Reading a nanobody interface with an HK97 gp10 family phage protein

A tryptophan on one of the target's helices is the landmark of this site, offering a broad aromatic face next to a stretch of loops. The target is an HK97 gp10 family phage protein from Buttiauxella, and the binder is a 118-residue nanobody. Every structure and binding effect here comes from computation, with nothing measured at the bench.

Target sequence: MNLKTSTDVLTELQQSQTDAIKVYVDQANEICTKYWSDWKVRNEREIRSSHGETQKWKVLGSYAPKIAIIGNGNKHTVEWNNYRPTAKNRPTLHMSTRVKPLKNGDYGVSCFPKHAEWEWEMISEAEEKLKPLRETMELLHKQSIEVGRLIRKTQKA

Starting nanobody: QVQLVETGGGLVQPGGSLKLSCAASGSLAGLALVGWYRQAPGKQRELVATMFLANMTYSEDSVKGRFTISRDNAKNTVYLQMNSLKPEDTAVYYCNARDNDDDNDNYWGQGTQVTVSS

Folding the sequences together gives this model.
């Protein structure tokens, strides 16, 4: 008998979901890489425009996105970090902190306090592209977990 | 309040190398930008290399590929590795650190002399 089992069908589905997640992670990484490149160049411009040394320099843009792996290393997402150091408290100095999203999981301007004048446009343009990828990766991950539970049930019977 | 002290300057032949150090009395890790400037006789002080947010680095074209900025937060020290030195690199080198917050503090060291000549 050469018919596929229920376990075989579910295993193929889970593999396809895992493969799709890898594709979306790669796309998100391309967006993050472009943002980091533009972010570096824009901050370099601010640094060079501060020649003269007696003027207060313009605030650098401190926010950038990254791919994050959370849980037991099984879930990929895209989050934002603030790379301004928290130097006010020496014993607990942090070189970066995670940006907290809004309650619904979205990122609005209020999530990025003290952003540089030029920075929100860059953030919002990147987030417009990253948000659908983040949502799709989340959906595929949740579905993969459910498929895994079904596979285990077929193996117990 | 951050005090900066540069060391490592000296006389070196063209093509030689030097490594400058900038030791800080306060935490460098809490500052948005740390870097190096230089001033040759009769010239304005110019940016050489800087390290800023997320440990990104910037170097002026005249030193790119020859000078490397780095730091050791445990030792609270910033370094400038200078390779393939040229007579045009002769200058007093200054360490600089800057805040990216409300006070916008700007700290300078006293400088260290680098002389590149035969």
């Amino acid at each position: 008998m050469n018919l596929k089992t229920s376990t075989d069908v579910l295993t193929e589905l889970q593999q396809s979901q895992t493969d799709a997640i890898k594709v979306y992670v790669d796309q998100a990484n391309e967006i993050c890489t472009k943002y980091w490149s533009d972010w570096k160049v824009r901050n370099e411009r601010e640094i060079r425009s501060s020649h003269g040394e007696t003027q207060k320099w313009k605030v650098l843009g401190s926010y950038a996105p990254k791919i994050a792996i959370i849980g037991n290393g099984n879930k990929h997402t895209v989050e934002w970090n603030n790379y301004r150091p928290t130097a006010k408290n020496r014993p607990t100095l942090h070189m970066s902190t995670r940006v907290k999203p809004l309650k619904n999981g979205d990122y609005g301007v209020s999530c990025f306090p003290k952003h540089a004048e030029w920075e929100w446009e860059m953030i919002s343009e990147a987030e417009e592209k990253l948000k659908p990828l983040r949502e799709t990766m989340e959906l595929l991950h949740k579905q993969s977990i459910e498929v895994g539970r079904l596979i285990r049930k077929t193996q117990k019977a | 309040q951050v005090q900066l002290v540069e060391t490592g300057g000296g006389l070196v032949q063209p093509g030689g190398s030097l490594k400058l150090s900038c030791a800080a009395s306060g935490s460098l890790a809490g500052l948005a930008l740390v870097g190096w400037y230089r001033q040759a006789p009769g010239k304005q002080r110019e940016l050489v290399a800087t390290m800023f947010l997320a440990n990104m680095t910037y170097s002026e074209d005249s030193v790119k590929g020859r000078f490397t900025i780095s730091r050791d937060n445990a030792k609270n020290t910033v370094y400038l590795q200078m390779n393939s030195l040229k007579p045009e690199d002769t200058a007093v080198y200054y360490c600089n650190a800057r805040d990216n917050d409300d006070d916008n503090d700007n700290y300078w060291g006293q400088g260290t002399q680098v002389t590149v000549s035969s």

Numbering runs sequentially along each chain, with no antibody scheme. Each mutant is compared with the parent sequence, meaning the best design up to that point, and mutations are always in the binder.

The first mutant has asparagine in place of Gly26, a CDR1 residue with no stable hold on the target. With this mutation, the predicted association seems to hold. Asn26 finds no lasting partner either, which probably explains the indifference, although binder Glu60 picks up a salt bridge to target Arg48. Glycine stays.

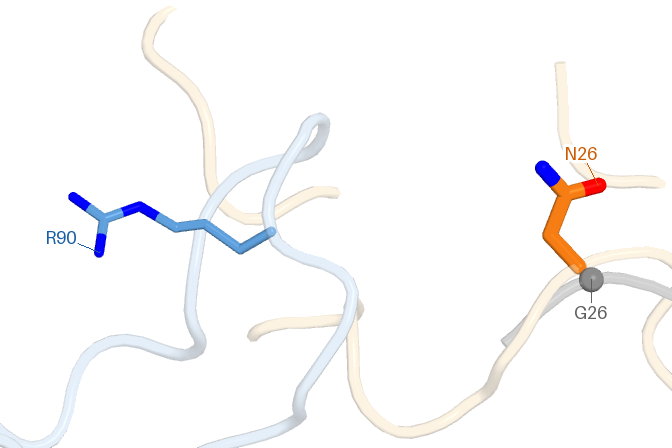
Asparagine (orange) in place of Gly26 (gray), with target Arg90 in blue. Throughout, dashed lines are the polar contacts of just the one model drawn; the text follows the consensus of the predictions, so the two can differ.

Next is glycine in place of Leu53, which sits in CDR2 against target Trp39, Leu60, Ser62 and Tyr83. The way I see it, this is a loss for predicted binding, and leucine is kept. Gly53 only grazes target Pro85, and the pose shifts: binder Phe52 leaves target Asn43, Glu44 and Ile47 for Trp39 and Leu60. Removing the side chain likely leaves a hydrophobic space unfilled and loosens the loop.

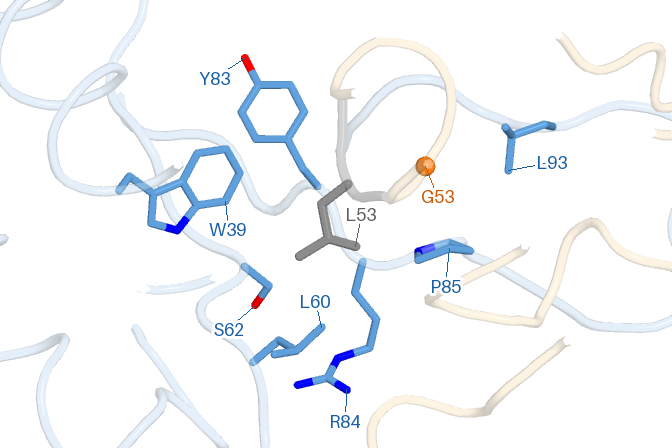
Glycine in place of Leu53, with target Trp39, Leu60, Ser62, Tyr83 and Pro85.

In CDR3, glutamate goes in place of Asn104, which hydrogen-bonds to the backbone of target Trp57. Computed binding strength seems level with the parent sequence, which stands. Glu104 has no regular partner, but binder Asp99 gains a salt bridge to target Arg84, and binder Leu33 and Phe52 reach target Leu60. These may offset the lost bond.

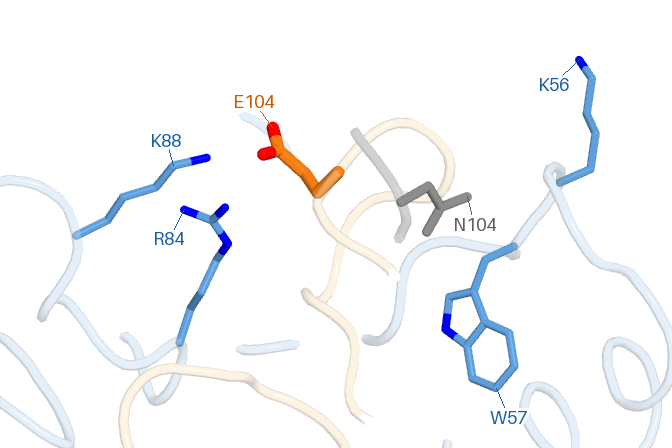
Glutamate in place of Asn104, with target Lys56, Trp57, Arg84 and Lys88.

Serine in place of Asn100 alters a CDR3 residue that touches target Val59 and Leu60 and hydrogen-bonds to the latter's backbone. The modelled association seems unchanged, and asparagine remains. Ser100 still rests on target Leu60 without the hydrogen bond, suggesting that this bond is dispensable.

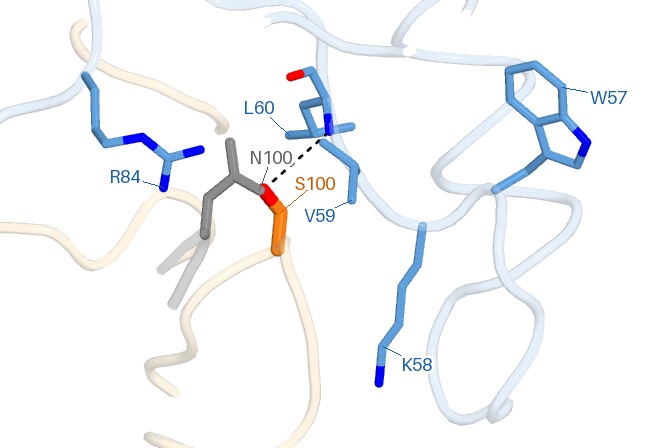
Serine in place of Asn100, with target Val59 and Leu60.

Now take proline in place of Leu53, the CDR2 side chain lying among target Trp39, Leu60, Ser62 and Tyr83. I read this as a gain for predicted binding, and it becomes the parent sequence. Pro53 keeps all those partners except target Leu60, which binder Leu33 now covers, while binder Tyr58 adds target Ile47. The ring plausibly supplies nonpolar surface while restraining the backbone, neither of which glycine can do.

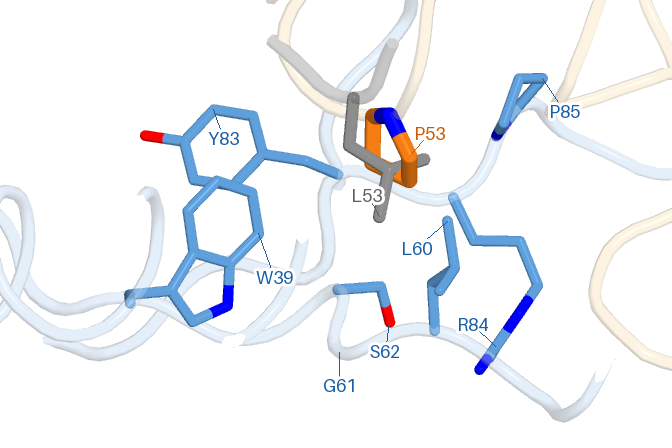
Proline in place of Leu53, with target Trp39, Leu60, Ser62 and Tyr83.

Further along CDR2 comes leucine in place of Tyr58, which lies against target Glu44, Ile47 and Arg48. Expected binding strength is on a par with the parent sequence, so tyrosine stays. Leu58 touches the same residues, and binder Glu60 pairs with target Arg48. An aliphatic side chain apparently covers this patch about as well as a ring.

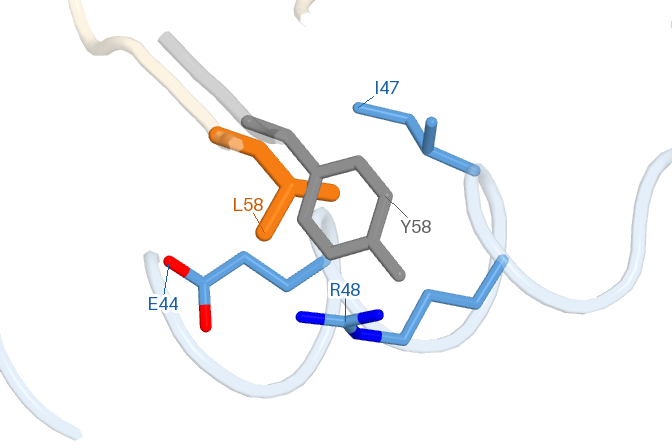
Leucine in place of Tyr58, with target Glu44, Ile47 and Arg48.

Threonine in place of Asn55 changes a CDR2 residue that has no consistent target contact. The predicted association seems to hold steady, and the mutation is not carried forward. Thr55 just brushes target Met95, probably too lightly to matter.

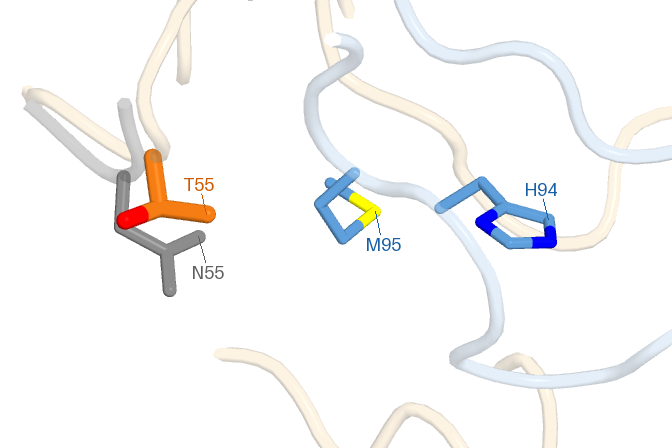
Threonine in place of Asn55, with target His94 and Met95.

In CDR1, serine goes in place of Ala29, which skims target Pro85, Thr86 and Leu93. To my eye, this is a non-event for computed binding, and alanine is retained. Ser29 also reaches target Ala87 and Lys88, but every contact remains glancing, so the hydroxyl seems to add little.

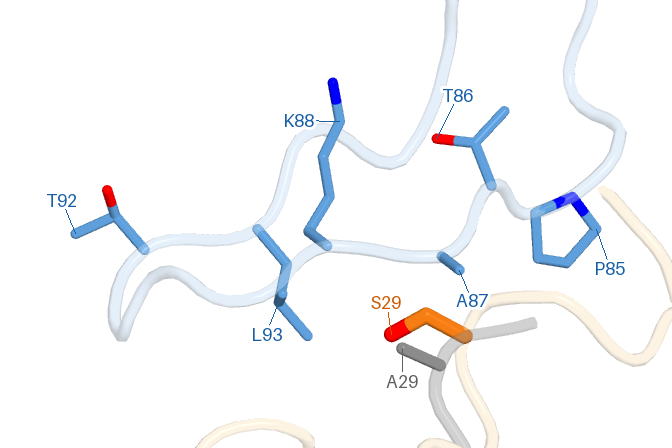
Serine in place of Ala29, with target Pro85, Thr86, Ala87, Lys88 and Leu93.

Consider glutamate in place of Phe52, the CDR2 ring resting on the target helix at Asn43, Glu44 and Ile47. Predicted binding strength seems far lower than for the parent sequence, and the mutation is dropped. No reliable binding geometry emerges, so there are no new contacts to interpret. My guess is that it both removes aromatic packing and puts a negative charge beside target Glu44.

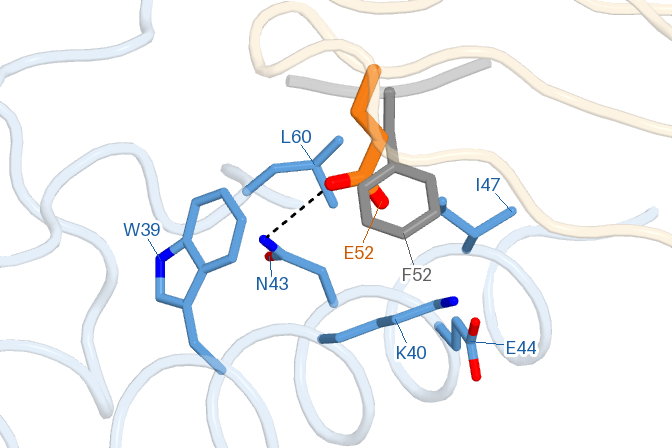
Glutamate in place of Phe52, with target Trp39, Asn43, Glu44 and Ile47.

Glutamate in place of Asp103 lengthens a CDR3 side chain that leans on target Lys56. The modelled association seems much the same, and aspartate stays. Glu103 leans on target Trp57 instead, while binder Ala29 meets target Thr86 and binder Gly30 makes a backbone hydrogen bond with target Pro85. With the charge preserved, this looks like an even trade.

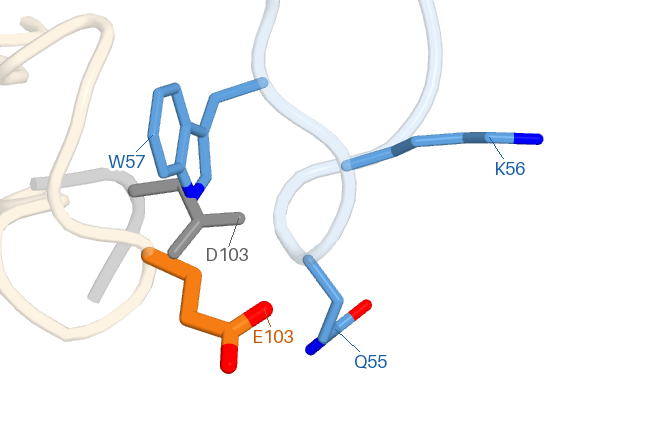
Glutamate in place of Asp103, with target Gln55, Lys56 and Trp57.

Then there is lysine in place of Asn100, which in this parent sequence touches target Leu60 and hydrogen-bonds to its backbone. I see this as neutral for predicted binding, and it is not kept. Lys100 preserves both interactions. In the binder framework, Tyr37 gains a hydrogen bond to the backbone of target Gly52, while binder Arg45 loses its salt bridge to target Glu53. Together with serine, this suggests a position tolerant of different polar residues.

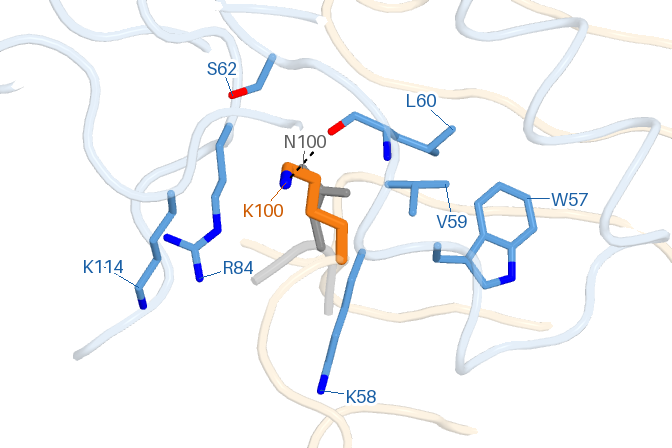
Lysine in place of Asn100, with target Val59, Leu60, Arg84 and Lys114.

Tyrosine in place of Phe52 adds a hydroxyl to the CDR2 ring facing target Asn43, Glu44 and Ile47. Computed binding strength seems higher than for the parent sequence, and Tyr52 is carried forward with Pro53. It keeps those contacts, hydrogen-bonds to target Glu44 and reaches target Trp39, which binder Ala54 gives up. Tyrosine likely suits this mixed surface because it retains the ring and can donate a hydrogen bond to the carboxylate that glutamate would repel.

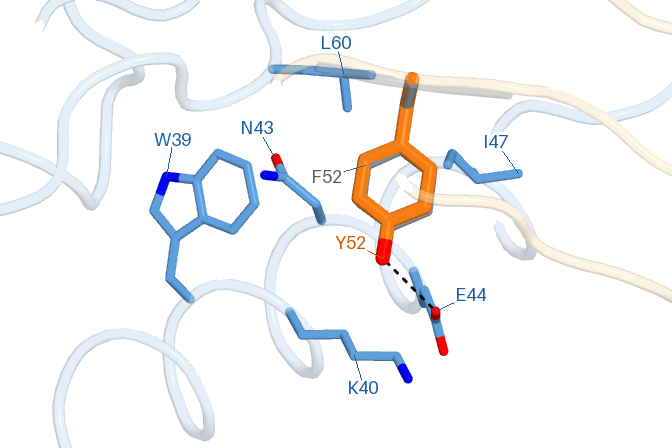
Tyrosine in place of Phe52, with target Trp39, Asn43, Glu44 and Ile47.

Nearby in CDR2, methionine goes in place of Ala54, whose methyl group meets target Trp36 and Tyr83. The predicted association seems to deteriorate sharply, so alanine stays. Met54 touches the same rings, but binder Pro53 loses target Trp39, and the salt bridges from binder Asp99 and Asp101 to target Arg84 and Lys114, respectively, disappear. I suspect the longer side chain lacks room and pries the interface apart.

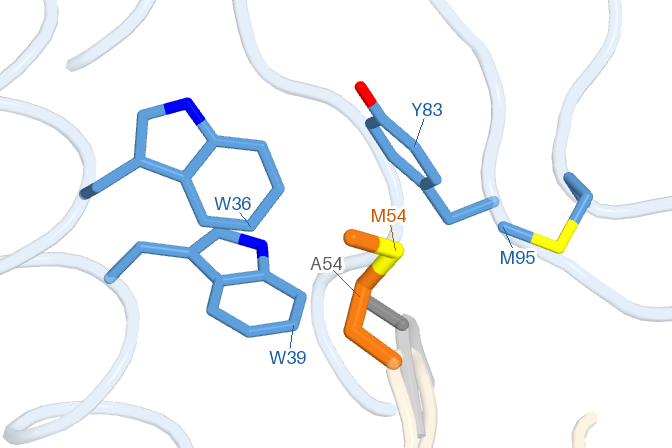
Methionine in place of Ala54, with target Trp36, Trp39, Tyr83 and Met95.

Leucine in place of Tyr58 comes up again, now alongside binder Tyr52, with the old ring still on target Glu44, Ile47 and Arg48. As I read it, this is a non-event for modelled binding, and tyrosine remains. Leu58 keeps those partners. Binder Asp103 gains a salt bridge to target Lys88, while binder Asp99 and Asp101 lose theirs and binder Pro53 parts from target Tyr83. Losing those bridges is therefore unlikely, alone, to explain the methionine result.

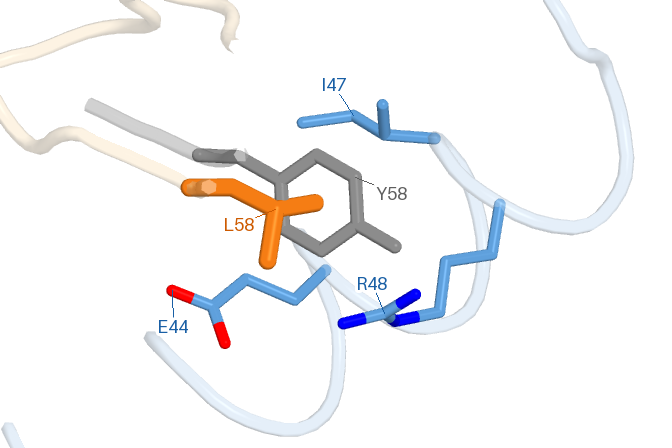
Leucine in place of Tyr58, shown beside target Glu44, Ile47 and Arg48.

Back in CDR1, tyrosine goes in place of Ala29, which now rests on target Leu93. Expected binding strength seems level with the parent sequence, which is kept. Tyr29 lies against target Pro91 and hydrogen-bonds to the backbone of target His94, while binder Asp99 loses its bridge to target Arg84. The gains and losses may simply cancel.

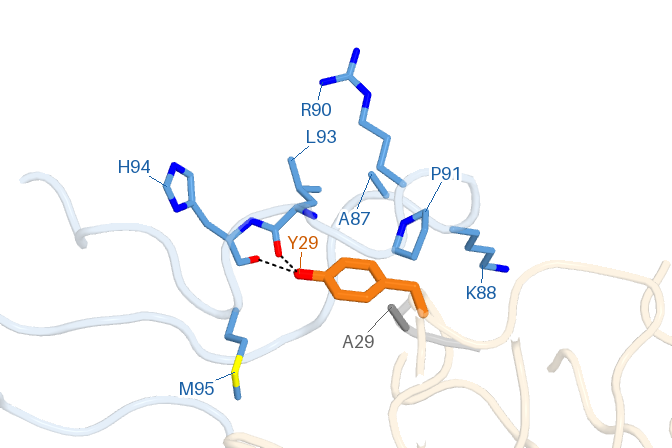
Tyrosine in place of Ala29, with target Pro91, Leu93 and His94.

Another mutant puts proline in place of Ala29, the same neighbor of target Leu93. The computed association seems to hold, and alanine again stays. Pro29 has no persistent target contact, and target Arg84 trades its bridge with binder Asp99 for a hydrogen bond to the backbone of binder Asn100. The side chain at position 29 evidently contributes little.

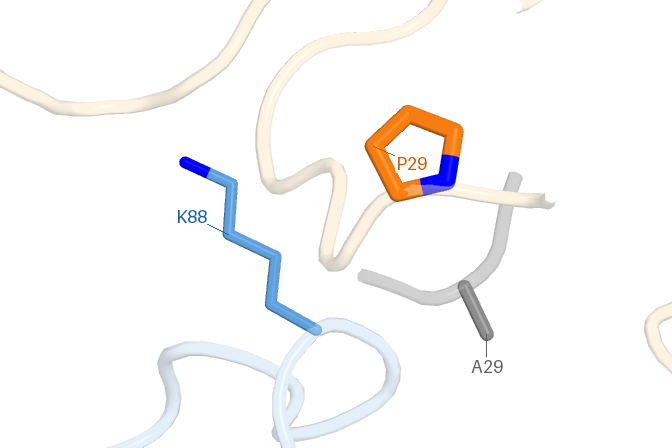
Proline in place of Ala29, with the old binder overlaid on the new pose and target Lys88 drawn.

Leucine in place of Ala32 enlarges a CDR1 residue that has no steady partner on the target. The way I see it, this is a gain for predicted binding, and it is kept. Leu32 settles against target Leu60 and Arg84. The backbone of binder Gly30 hydrogen-bonds to target Arg84 and Pro85, and binder Ala29 meets target Thr86. Leucine probably fills space that alanine cannot reach, helping to seat the loop.

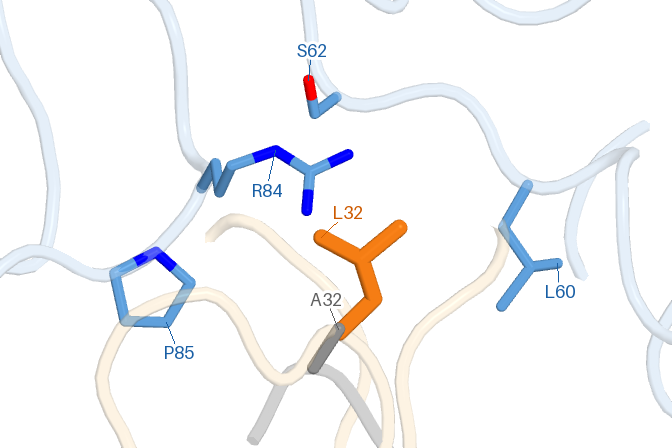
Leucine in place of Ala32, with target Leu60, Ser62, Arg84 and Pro85.

The best design overall combines Leu32, Tyr52 and Pro53. It is predicted to bind far better than the starting nanobody, and its interface is modelled with confidence.

Final sequence: QVQLVETGGGLVQPGGSLKLSCAASGSLAGLLLVGWYRQAPGKQRELVATMYPANMTYSEDSVKGRFTISRDNAKNTVYLQMNSLKPEDTAVYYCNARDNDDDNDNYWGQGTQVTVSS

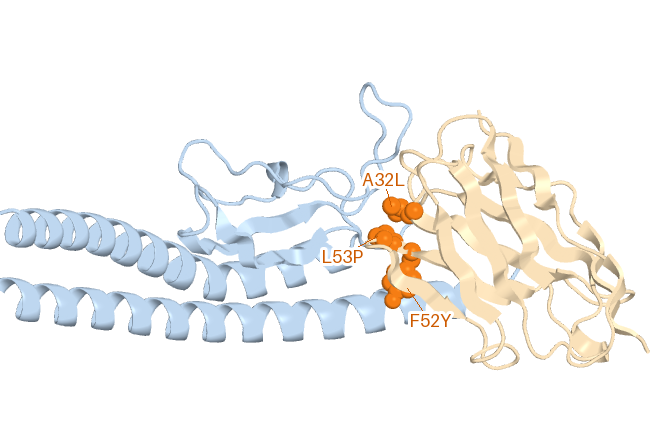
The final complex, with the target pale blue, the binder pale orange and side chains that differ from the start as orange spheres.

For this target, the predictions favor a closely fitted CDR2. Binder position 52 wants an aromatic ring across target Trp39, Asn43 and Ile47, preferably tyrosine with its hydrogen bond to target Glu44. Position 53 does best with compact, rigid proline against target Trp39, Ser62 and Tyr83, and position 54 seems to need a small side chain beside target Trp36 and Tyr83. In CDR1, leucine is favored at 32, joining binder Leu33 around target Leu60.

Binder position 58 accepts tyrosine or leucine, and the mutations tried at 26, 29, 55, 100, 103 and 104 make little predicted difference, even as salt bridges come and go. What the predictions advise against is an acid at 52, stripping the side chain from 53, or adding bulk at 54.